Fifteen designs for a nanobody against a bacterial DinB family protein, explained mutation by mutation

The target is a DinB family protein from bacteria, and the binder is a nanobody (VHH). Residues are numbered sequentially along each chain.

Target sequence: MFKSNAVRSLVELHEVELNRFFDVWQTFRATGTALPVTADPNYASADHLGGHVMRAARNYLTWIGACVKRPVTDVDPDNETVSVAGKGRAFLDDVLAAWPRHLASLEDRELSPATYKSRWNEDYSVEQMLEHAVVHPMRHRRQLERLMQEAGHAA

Starting nanobody: QVQLVESGGGLVQAGGSLRLSCAASGRTSSLYRVGWFRQAPGKERESVAAIKWSDGTTHYADSVKGRFTISRDNSKNTVYLQMNSLKPEDTAVYYCAAIDPNNGGPFDDFDYWGQGTQVTVSS

This is the structural model for those sequences.
């Protein structure tokens, strides 16, 4: 199915980490544990944060598709974090199904060395985009686990 | 692990200039990208400018290109935003934010945020 072993591994890890994030996030919401008080709008509520993470998973896919000139047009385009959070599992499962559907045809030569500008004017290869997409939900999951542990709740 | 403190805000007439400073302290070896954001009342926070800590690569929002300059002084762990030709629409709270090297993707959160400094441009 996958033309690239590297892509297959990163897509598999992405699914694992997004599902782990979702489970921890649902527990976090249920415990009522407080998020840090910060100026970051993604931390305005648990729903803002969960929506941010799931939206980012969709956005990495659409960004890769645009860069390799195979646009992704069959995923939920919702950009409102609270709305995305409200869709929850349905939104996430749509994104997770789309990842292998659109990325199985990537070849090793498409992963690097070609680079594309991020919104911050920094160069990213497709392989780097995939790696960041995996790490992003992992970081947020670990943060939520630490916050729950500090508050005396099980993760 | 990194603290950010903004300074240099204030009241200025249209056409004037201000320089904002963002002093970083703590484990500053963890800085990858430092940026300035702003939020006007009733509006969403928007990116203004960013600088990559290691090589000085910069980015500017279209609305400030040619008027604002981001720079850094590694010896003082400080990032500056020089704001020239200020307009009333530049009125906002300006925030400094920074991201860790392990978190540097385009959709990643900024890990560290300052508390903000008010800039008010009168007509």
């Amino acid at each position: 199915m996958f033309k690239s072993n590297a892509v297959r591994s990163l897509v598999e890890l992405h699914e694992v980490e997004l599902n782990r994030f979702f489970d921890v996030w649902q527990t976090f919401r249920a415990t009522g544990t407080a998020l840090p008080v910060t100026a970051d709008p993604n931390y305005a509520s648990a729903d803002h944060l969960g929506g941010h993470v799931m939206r980012a998973a969709r956005n990495y896919l659409t960004w890769i598709g645009a860069c390799v000139k195979r646009p992704v047009t069959d995923v939920d385009p919702d950009n409102e974090t609270v709305s995305v959070a409200g869709k929850g599992r349905a939104f996430l499962d749509d994104v997770l199904a789309a990842w292998p559907r659109h990325l199985a045809s990537l070849e090793d030569r498409e992963l690097s060395p070609a680079t594309y500008k991020s919104r911050w004017n920094e160069d990213y290869s497709v392989e780097q985009m995939l790696e960041h997409a995996v790490v992003h939900p992992m970081r947020h999951r670990r943060q939520l686990e630490r916050l729950m542990q500090e508050a005396g709740h099980a993760a | 692990q990194v603290q950010l403190v903004e300074s240099g805000g204030g009241l200025v007439q249209a056409g004037g200039s201000l320089r904002l400073s963002c002093a970083a302290s703590g484990r500053t070896s963890s800085l990858y990208r430092v940026g300035w954001f702003r939020q006007a009342p009733g509006k969403e926070r928007e990116s203004v400018a960013a600088i990559k800590w290691s090589d000085g690569t910069t980015h500017y929002a279209d609305s400030v290109k040619g008027r604002f300059t981001i720079s850094r002084d590694n010896s003082k762990n400080t990032v500056y935003l020089q704001m020239n030709s200020l307009k009333p629409e530049d009125t906002a709270v300006y925030y400094c934010a920074a991201i860790d090297p392990n978190n540097g993707g385009p959709f990643d959160d900024f890990d560290y945020w300052g508390q903000g400094t008010q800039v008010t441009v009168s007509s």

The structures here are computed, and so is every verdict on binding, which rests on how a structure prediction model scored the interface; nothing was measured.

The first design carries two neighbouring mutations in CDR3, glycine 104 to arginine and glycine 105 to methionine. It outperforms the starting design in silico. Gly104 held the target's Tyr124 through a backbone hydrogen bond, while Gly105 made only light contact. In the new model Arg104 brushes Tyr124 and His132, and Met105 lies against His132 and His136 on a target helix. The likely gain is methionine's nonpolar side chain, which gives the loop a surface that glycine lacks, though the two mutations came together. Both carry forward into the working design.

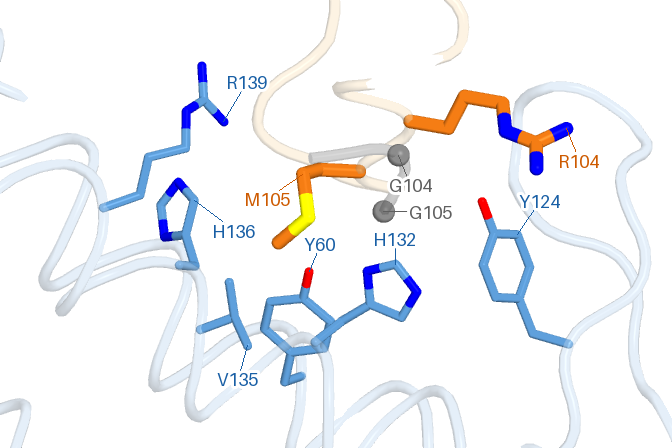
Close-up of glycine 104 to arginine and glycine 105 to methionine, old side chains gray and new ones orange, with the target's Tyr60, Tyr124, His132, Val135, His136 and Arg139 in blue. In every panel, a dashed line is a polar contact in that particular model; the description keeps to bonds found in a majority of the models.

The next design changes two adjacent CDR3 acids, aspartate 108 to glutamine and aspartate 109 to phenylalanine. It underperforms the working design by a wide margin in silico. Before the change, Asp108 touched the target's Asn42 lightly and Asp109 had no lasting contact. Afterwards the model cannot place either new side chain reliably. One plausible cost is the loss of two negative charges near target histidines and Arg139. The working design keeps both aspartates.

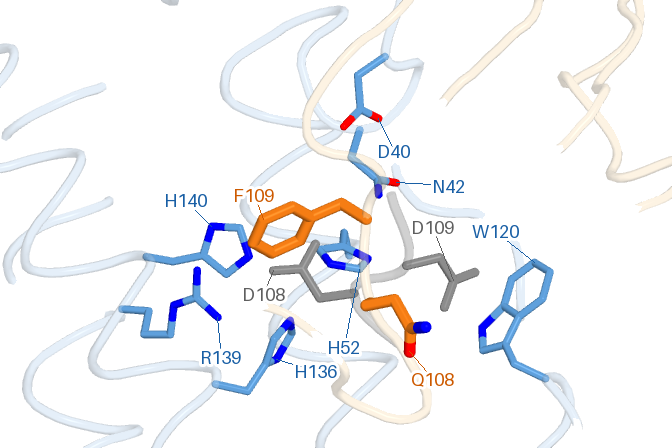
Close-up of aspartate 108 to glutamine and aspartate 109 to phenylalanine, with the target's Asp40, Asn42, His52, Trp120, His136, Arg139 and His140.

Another design keeps the same glutamine but pairs it with a different partner: aspartate 108 to glutamine and aspartate 109 to isoleucine. It underperforms the working design in silico, though less severely than the phenylalanine version. Ile109 does find contacts, against the target's Asp40, Tyr43, His52 and His140, while Gln108 holds nothing steadily. Those neighbours are largely polar or charged, so a greasy side chain is probably a poor match. Since only residue 109 differs between these two designs, the comparison does show isoleucine being tolerated better than phenylalanine beside Gln108. Neither mutation is kept.

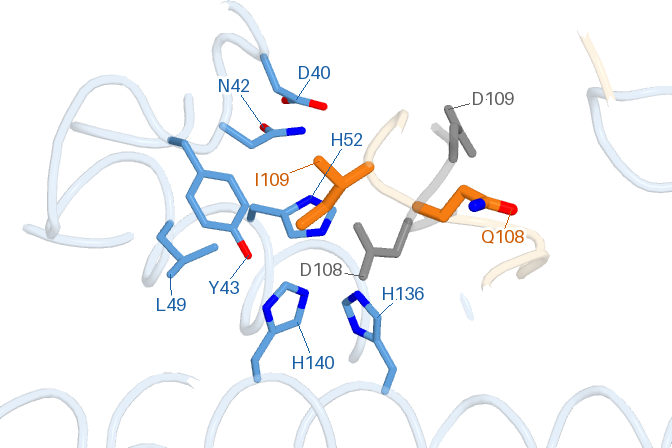
Close-up of aspartate 108 to glutamine and aspartate 109 to isoleucine, with the target's Asp40, Asn42, Tyr43, Leu49, His52, His136 and His140.

The mutations here are threonine 57 to serine in CDR2 and isoleucine 99 to lysine at the start of CDR3. This design outperforms the working design in silico. The direct contacts are slim: Thr57 grazed the target's Asn121 and Ser57 does not hold it, while Ile99 had no steady partner and Lys99 just reaches Trp120. Elsewhere, His59 now lies against the target's Arg119 and Met105 against Arg139. These contacts do not clearly explain the gain, nor do they separate the two mutations. Ser57 and Lys99 join the working design.

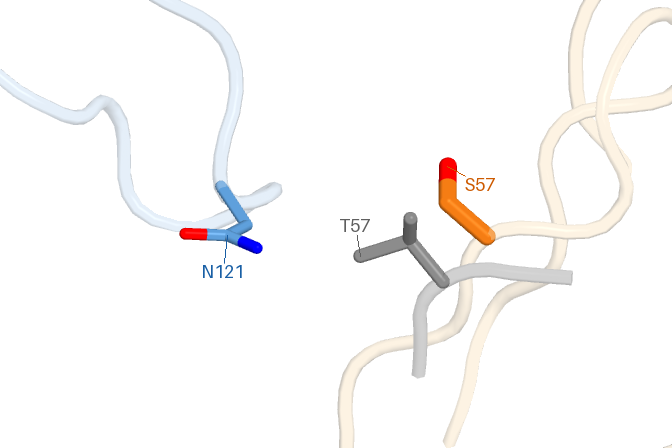
Close-up of threonine 57 to serine, with the target's Asn121.

Next come aspartate 108 to methionine and aspartate 109 to serine. The design falls far below the working design in silico. In the current model Asp108 forms a salt bridge with the target's Arg119 and a backbone hydrogen bond to Asn42, while Asp109 forms a salt bridge with Arg139 and hydrogen bonds with His52, His136 and His140. Met108 instead lies against His136 and His140, and Ser109 bonds to Asp40 and Asn42. The binder's Glu44 gains hydrogen bonds to Thr81, but that does not compensate. Losing both acids removes charge pairing with the two target arginines, a probable reason for the drop. Both aspartates stay.

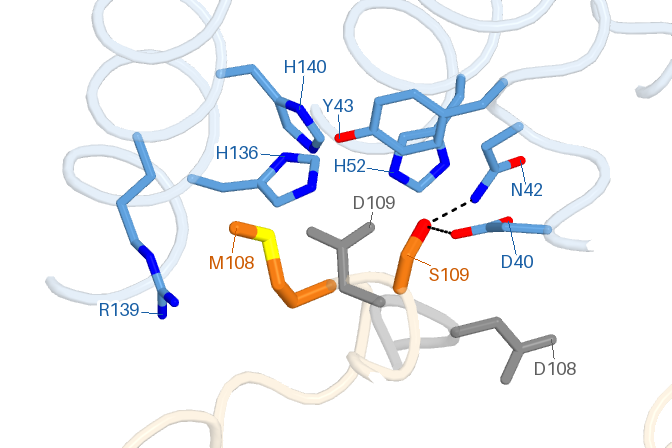
Close-up of aspartate 108 to methionine and aspartate 109 to serine, with the target's Asp40, Asn42, Tyr43, His52, His136, Arg139 and His140.

This design combines histidine 59 to tyrosine in CDR2 with phenylalanine 110 to leucine in CDR3. It underperforms the working design in silico. His59 uses its side chain to hydrogen bond with the backbone of the target's Arg119, and it also lies against Arg119, Trp120 and Asn121. Tyr59 keeps only the contact with Arg119. Leu110 still rests on Trp120, as Phe110 did, but it gives up an aromatic surface. The contacts lost by residue 59 probably matter, although the pairing leaves leucine's share unknown. The working design is unchanged.

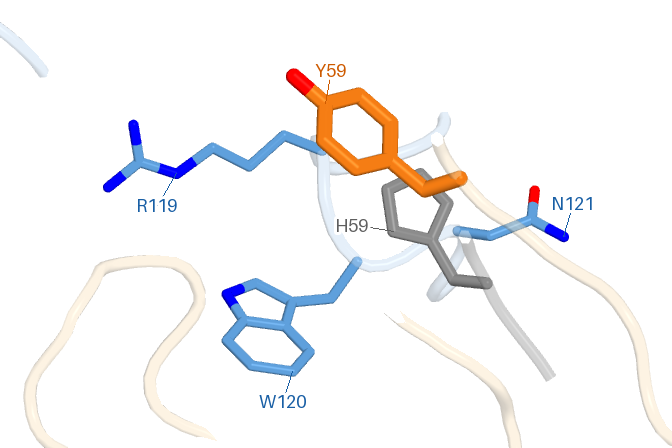
Close-up of histidine 59 to tyrosine, with the target's Arg119, Trp120 and Asn121.

Back in CDR3, the mutations are arginine 104 to leucine and methionine 105 to proline. This version underperforms the working design in silico. Arg104 had a backbone hydrogen bond to the target's Tyr124, whereas Leu104 only skims Val135 and Arg139. Met105 had lain along His132, Val135, His136 and Arg139, and Pro105 keeps only His132. The neighbouring Pro106 also loses its contacts with Tyr60, Trp63 and His132. Proline is smaller and more rigid than methionine, so it may both cover less and disturb the loop. Arg104 and Met105 remain.

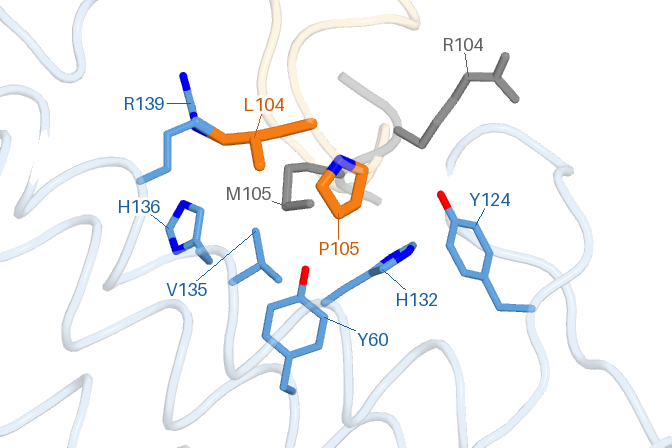
Close-up of arginine 104 to leucine and methionine 105 to proline, with the target's Tyr60, Tyr124, His132, Val135, His136 and Arg139.

The same leucine appears with another partner in a design carrying arginine 104 to leucine and proline 106 to isoleucine. It too underperforms the working design in silico. Pro106 sat among the target's Tyr60, Trp63, Tyr124 and His132, with a backbone hydrogen bond to Trp120. Ile106 turns up against Val135, His136 and Arg139 instead, and Leu104 has only light contact with Tyr124 and His132. Isoleucine is nonpolar too, so the problem is probably the lost aromatic neighbours rather than a lack of greasiness. Neither mutation is retained.

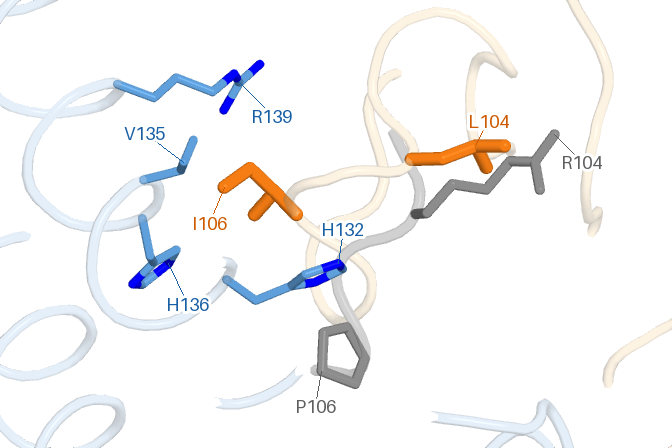
Close-up of arginine 104 to leucine and proline 106 to isoleucine, the old binder laid onto the new pose, with the target's His132, Val135, His136 and Arg139.

Another CDR3 pair is methionine 105 to glycine and aspartate 109 to glutamate. The design underperforms the working design heavily in silico. Gly105 has only glancing contacts where Met105 had a broad set on the helix. Glu109 keeps the negative charge but trades Asp109's links to Arg139 and the histidines for a salt bridge with the target's Arg119, and it ends up close to the like-charged Asp40. Asp108 partly fills in by pairing with Arg139. Lost nonpolar contact and repulsion from Asp40 are both reasonable suspects. The working design keeps Met105 and Asp109.

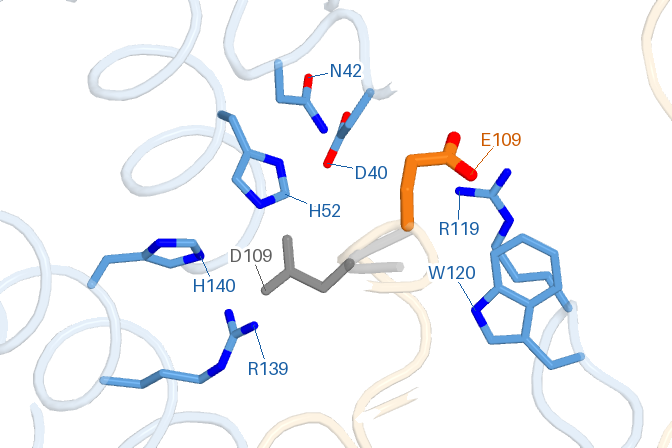
Close-up of aspartate 109 to glutamate, with the target's Asp40, Asn42, His52, Arg119, Trp120, Arg139 and His140.

Two charged positions change next, lysine 99 to arginine and aspartate 111 to leucine, both in CDR3. The result lands far below the working design in silico. Arg99 looks better connected than Lys99, lying on the target's Trp120 and forming a salt bridge with Glu122. Leu111, however, has no steady contact, where Asp111 had a salt bridge with Arg139. An uncharged leucine cannot replace that pairing, which may account for the drop even though Asp108 shifts to meet Arg139. Lys99 and Asp111 stay.

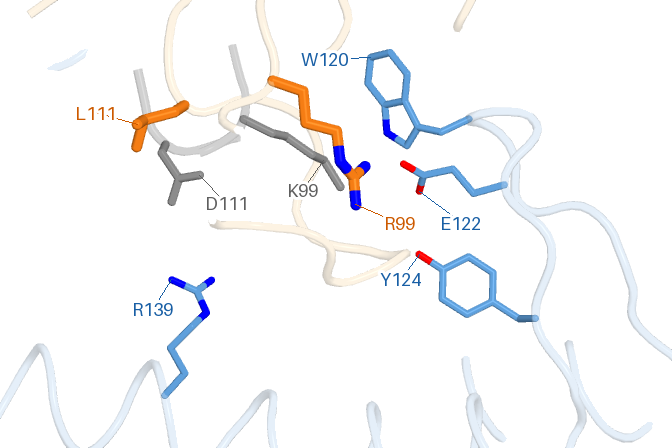
Close-up of lysine 99 to arginine and aspartate 111 to leucine, with the target's Trp120, Glu122, Tyr124 and Arg139.

Here proline 106 to isoleucine returns, now alongside aspartate 109 to serine. The design underperforms the working design by a large margin in silico. Ile106 again leaves the target's Tyr60, Trp63, Tyr124 and His132, this time for His136 and Arg139. Ser109 holds nothing steadily, where Asp109 had a salt bridge with Arg139 and hydrogen bonds to three histidines. Serine's lack of charge is a likely part of the cost, but the two effects cannot be separated. The working design stands.

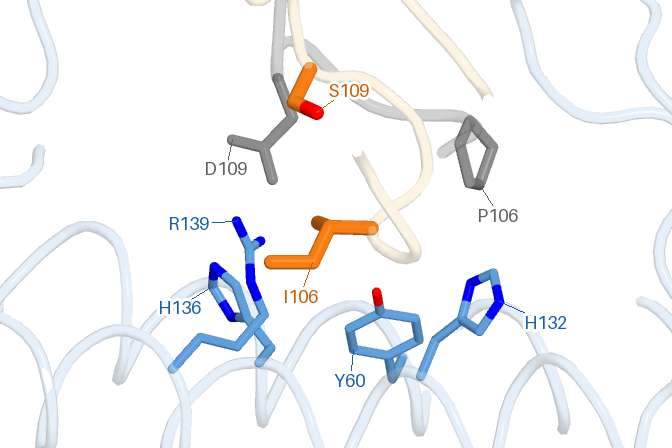
Close-up of proline 106 to isoleucine and aspartate 109 to serine, the old binder laid onto the new pose, with the target's Tyr60, His132, His136 and Arg139.

Away from CDR3, this design carries arginine 33 to isoleucine in CDR1 and serine 54 to aspartate in CDR2. It outperforms the working design in silico. Arg33 lay against the target's Trp120 and Glu122 and formed a salt bridge with Glu122. Ile33 gives up the salt bridge but still lies against both residues. Position 54 has no steady target contact before or after. Isoleucine's nonpolar side chain probably suits Trp120, while Asp54's contribution is unexplained. Glu44 also gains contacts with Glu80 and Thr81. Ile33 and Asp54 enter the working design.

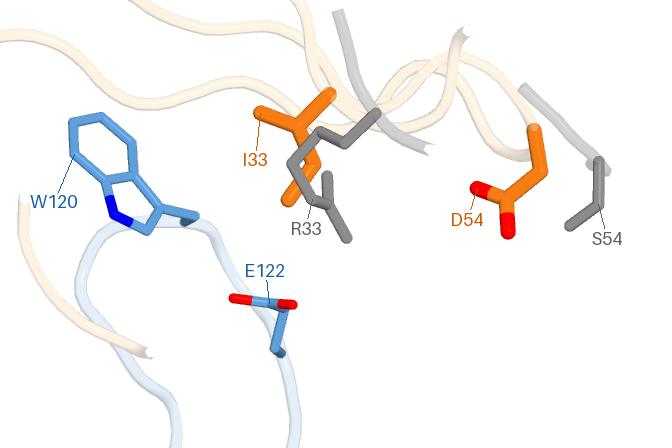
Close-up of arginine 33 to isoleucine and serine 54 to aspartate, with the target's Trp120 and Glu122.

The following design has arginine 104 to histidine and aspartate 108 to serine. It underperforms the working design in silico. His104 preserves the backbone hydrogen bond to the target's Tyr124. Ser108 gains a backbone hydrogen bond to Asn42, where Asp108 only grazed Asn42 and Arg55. On contacts alone the decline is unexplained; the loss of aspartate's negative charge is one possibility. Arg104 and Asp108 are kept.

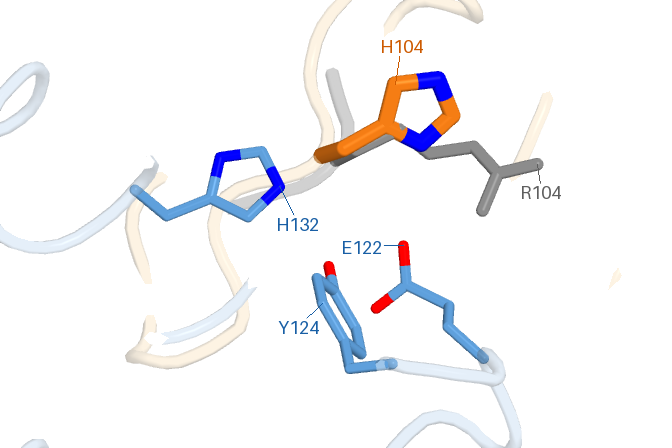
Close-up of arginine 104 to histidine, with the target's Glu122, Tyr124 and His132.

Charge returns to CDR1 with isoleucine 33 to lysine, combined with aspartate 108 to asparagine in CDR3. The design underperforms the working design badly in silico. Lys33 forms a salt bridge with the target's Glu122, and its side chain hydrogen bonds to the backbone of Trp120. Asn108 hydrogen bonds with Trp120 as well. Yet Ile33's contact with Trp120 and Glu122 is replaced, and Lys52 loses its hold on Asn121. The new polar bonds evidently do not pay for the changes, perhaps because a charged lysine suits Trp120 less well than isoleucine does. Neither mutation carries forward.

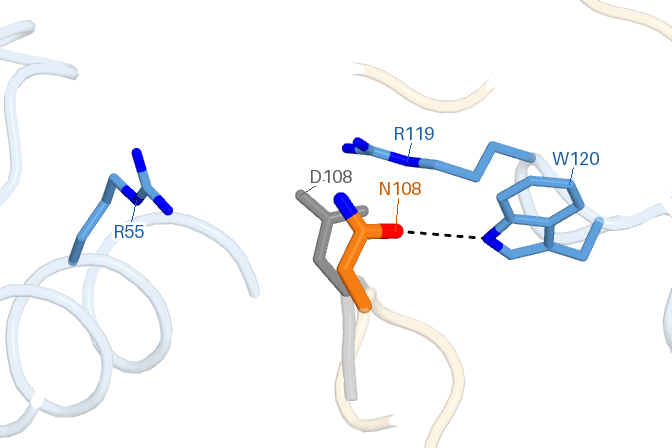
Close-up of aspartate 108 to asparagine, with the target's Arg55, Arg119 and Trp120.

Two CDR3 leucines are tried together, asparagine 103 to leucine and phenylalanine 107 to leucine. The design performs about level with the working design in silico. Asn103 barely met the target's Glu122, and Leu103 barely meets His132 and Arg139. Leu107 keeps everything Phe107 had: contact with Asn59, Tyr60 and Trp63, plus the backbone hydrogen bond to Trp120. Both side chains are nonpolar, which probably explains why the swap is tolerated. With no gain, the working design keeps Asn103 and Phe107.

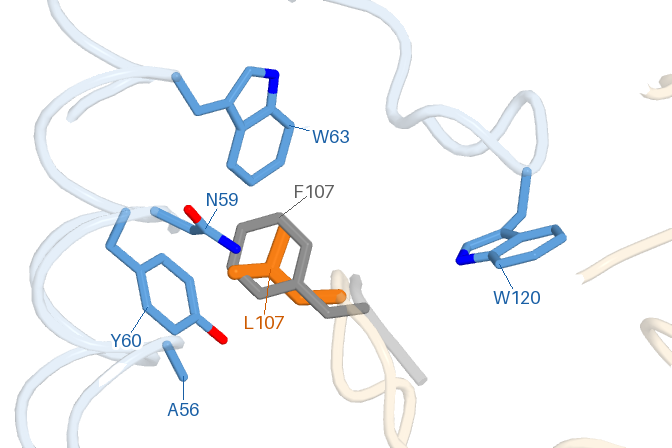
Close-up of phenylalanine 107 to leucine, with the target's Ala56, Asn59, Tyr60, Trp63 and Trp120.

The overall best is therefore the working design with Ile33, Asp54, Ser57, Lys99, Arg104 and Met105. It far outperforms the starting design in silico.

Final nanobody: QVQLVESGGGLVQAGGSLRLSCAASGRTSSLYIVGWFRQAPGKERESVAAIKWDDGSTHYADSVKGRFTISRDNSKNTVYLQMNSLKPEDTAVYYCAAKDPNNRMPFDDFDYWGQGTQVTVSS

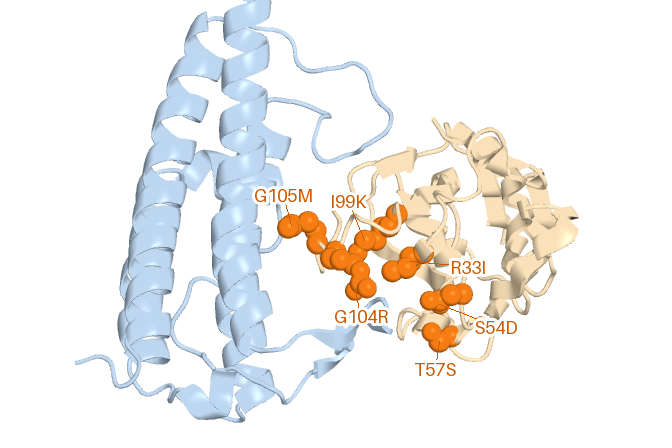
The whole final complex, target pale blue and binder pale orange, with the side chains that differ from the starting design shown as orange spheres.

What does this target want from a binder? The predictions favor a nonpolar core in CDR3. Position 105 does best with methionine against His132 and His136; designs with glycine or proline there fall behind. Proline 106 is worth keeping among Tyr60, Trp63 and Tyr124, since both designs with isoleucine lose those contacts and rank lower. Position 107 needs a nonpolar side chain, and phenylalanine and leucine look interchangeable.

Around Trp120, the predictions favor isoleucine at 33, and Phe110 and His59 are best left alone, though their replacements were tested only together. Lysine 99 fits beside Glu122, with which it forms a salt bridge in the final model.

Next to the target's histidines and arginines, keep aspartate at 108 and 109. Every design that replaces either one does worse, whether the newcomer is nonpolar, polar or, at 109, the longer glutamate. Each of those designs carried a second mutation, so the size of each residue's own effect remains uncertain. Aspartate 111 also looks worth keeping, on thinner evidence. Arginine 104 comes out ahead of leucine and histidine, again only in paired tests.

Avoid trading a well-matched nonpolar contact for a new charge merely because a salt bridge appears: the designs with Lys33 and Arg99 each gain one with Glu122 and still drop far behind in silico.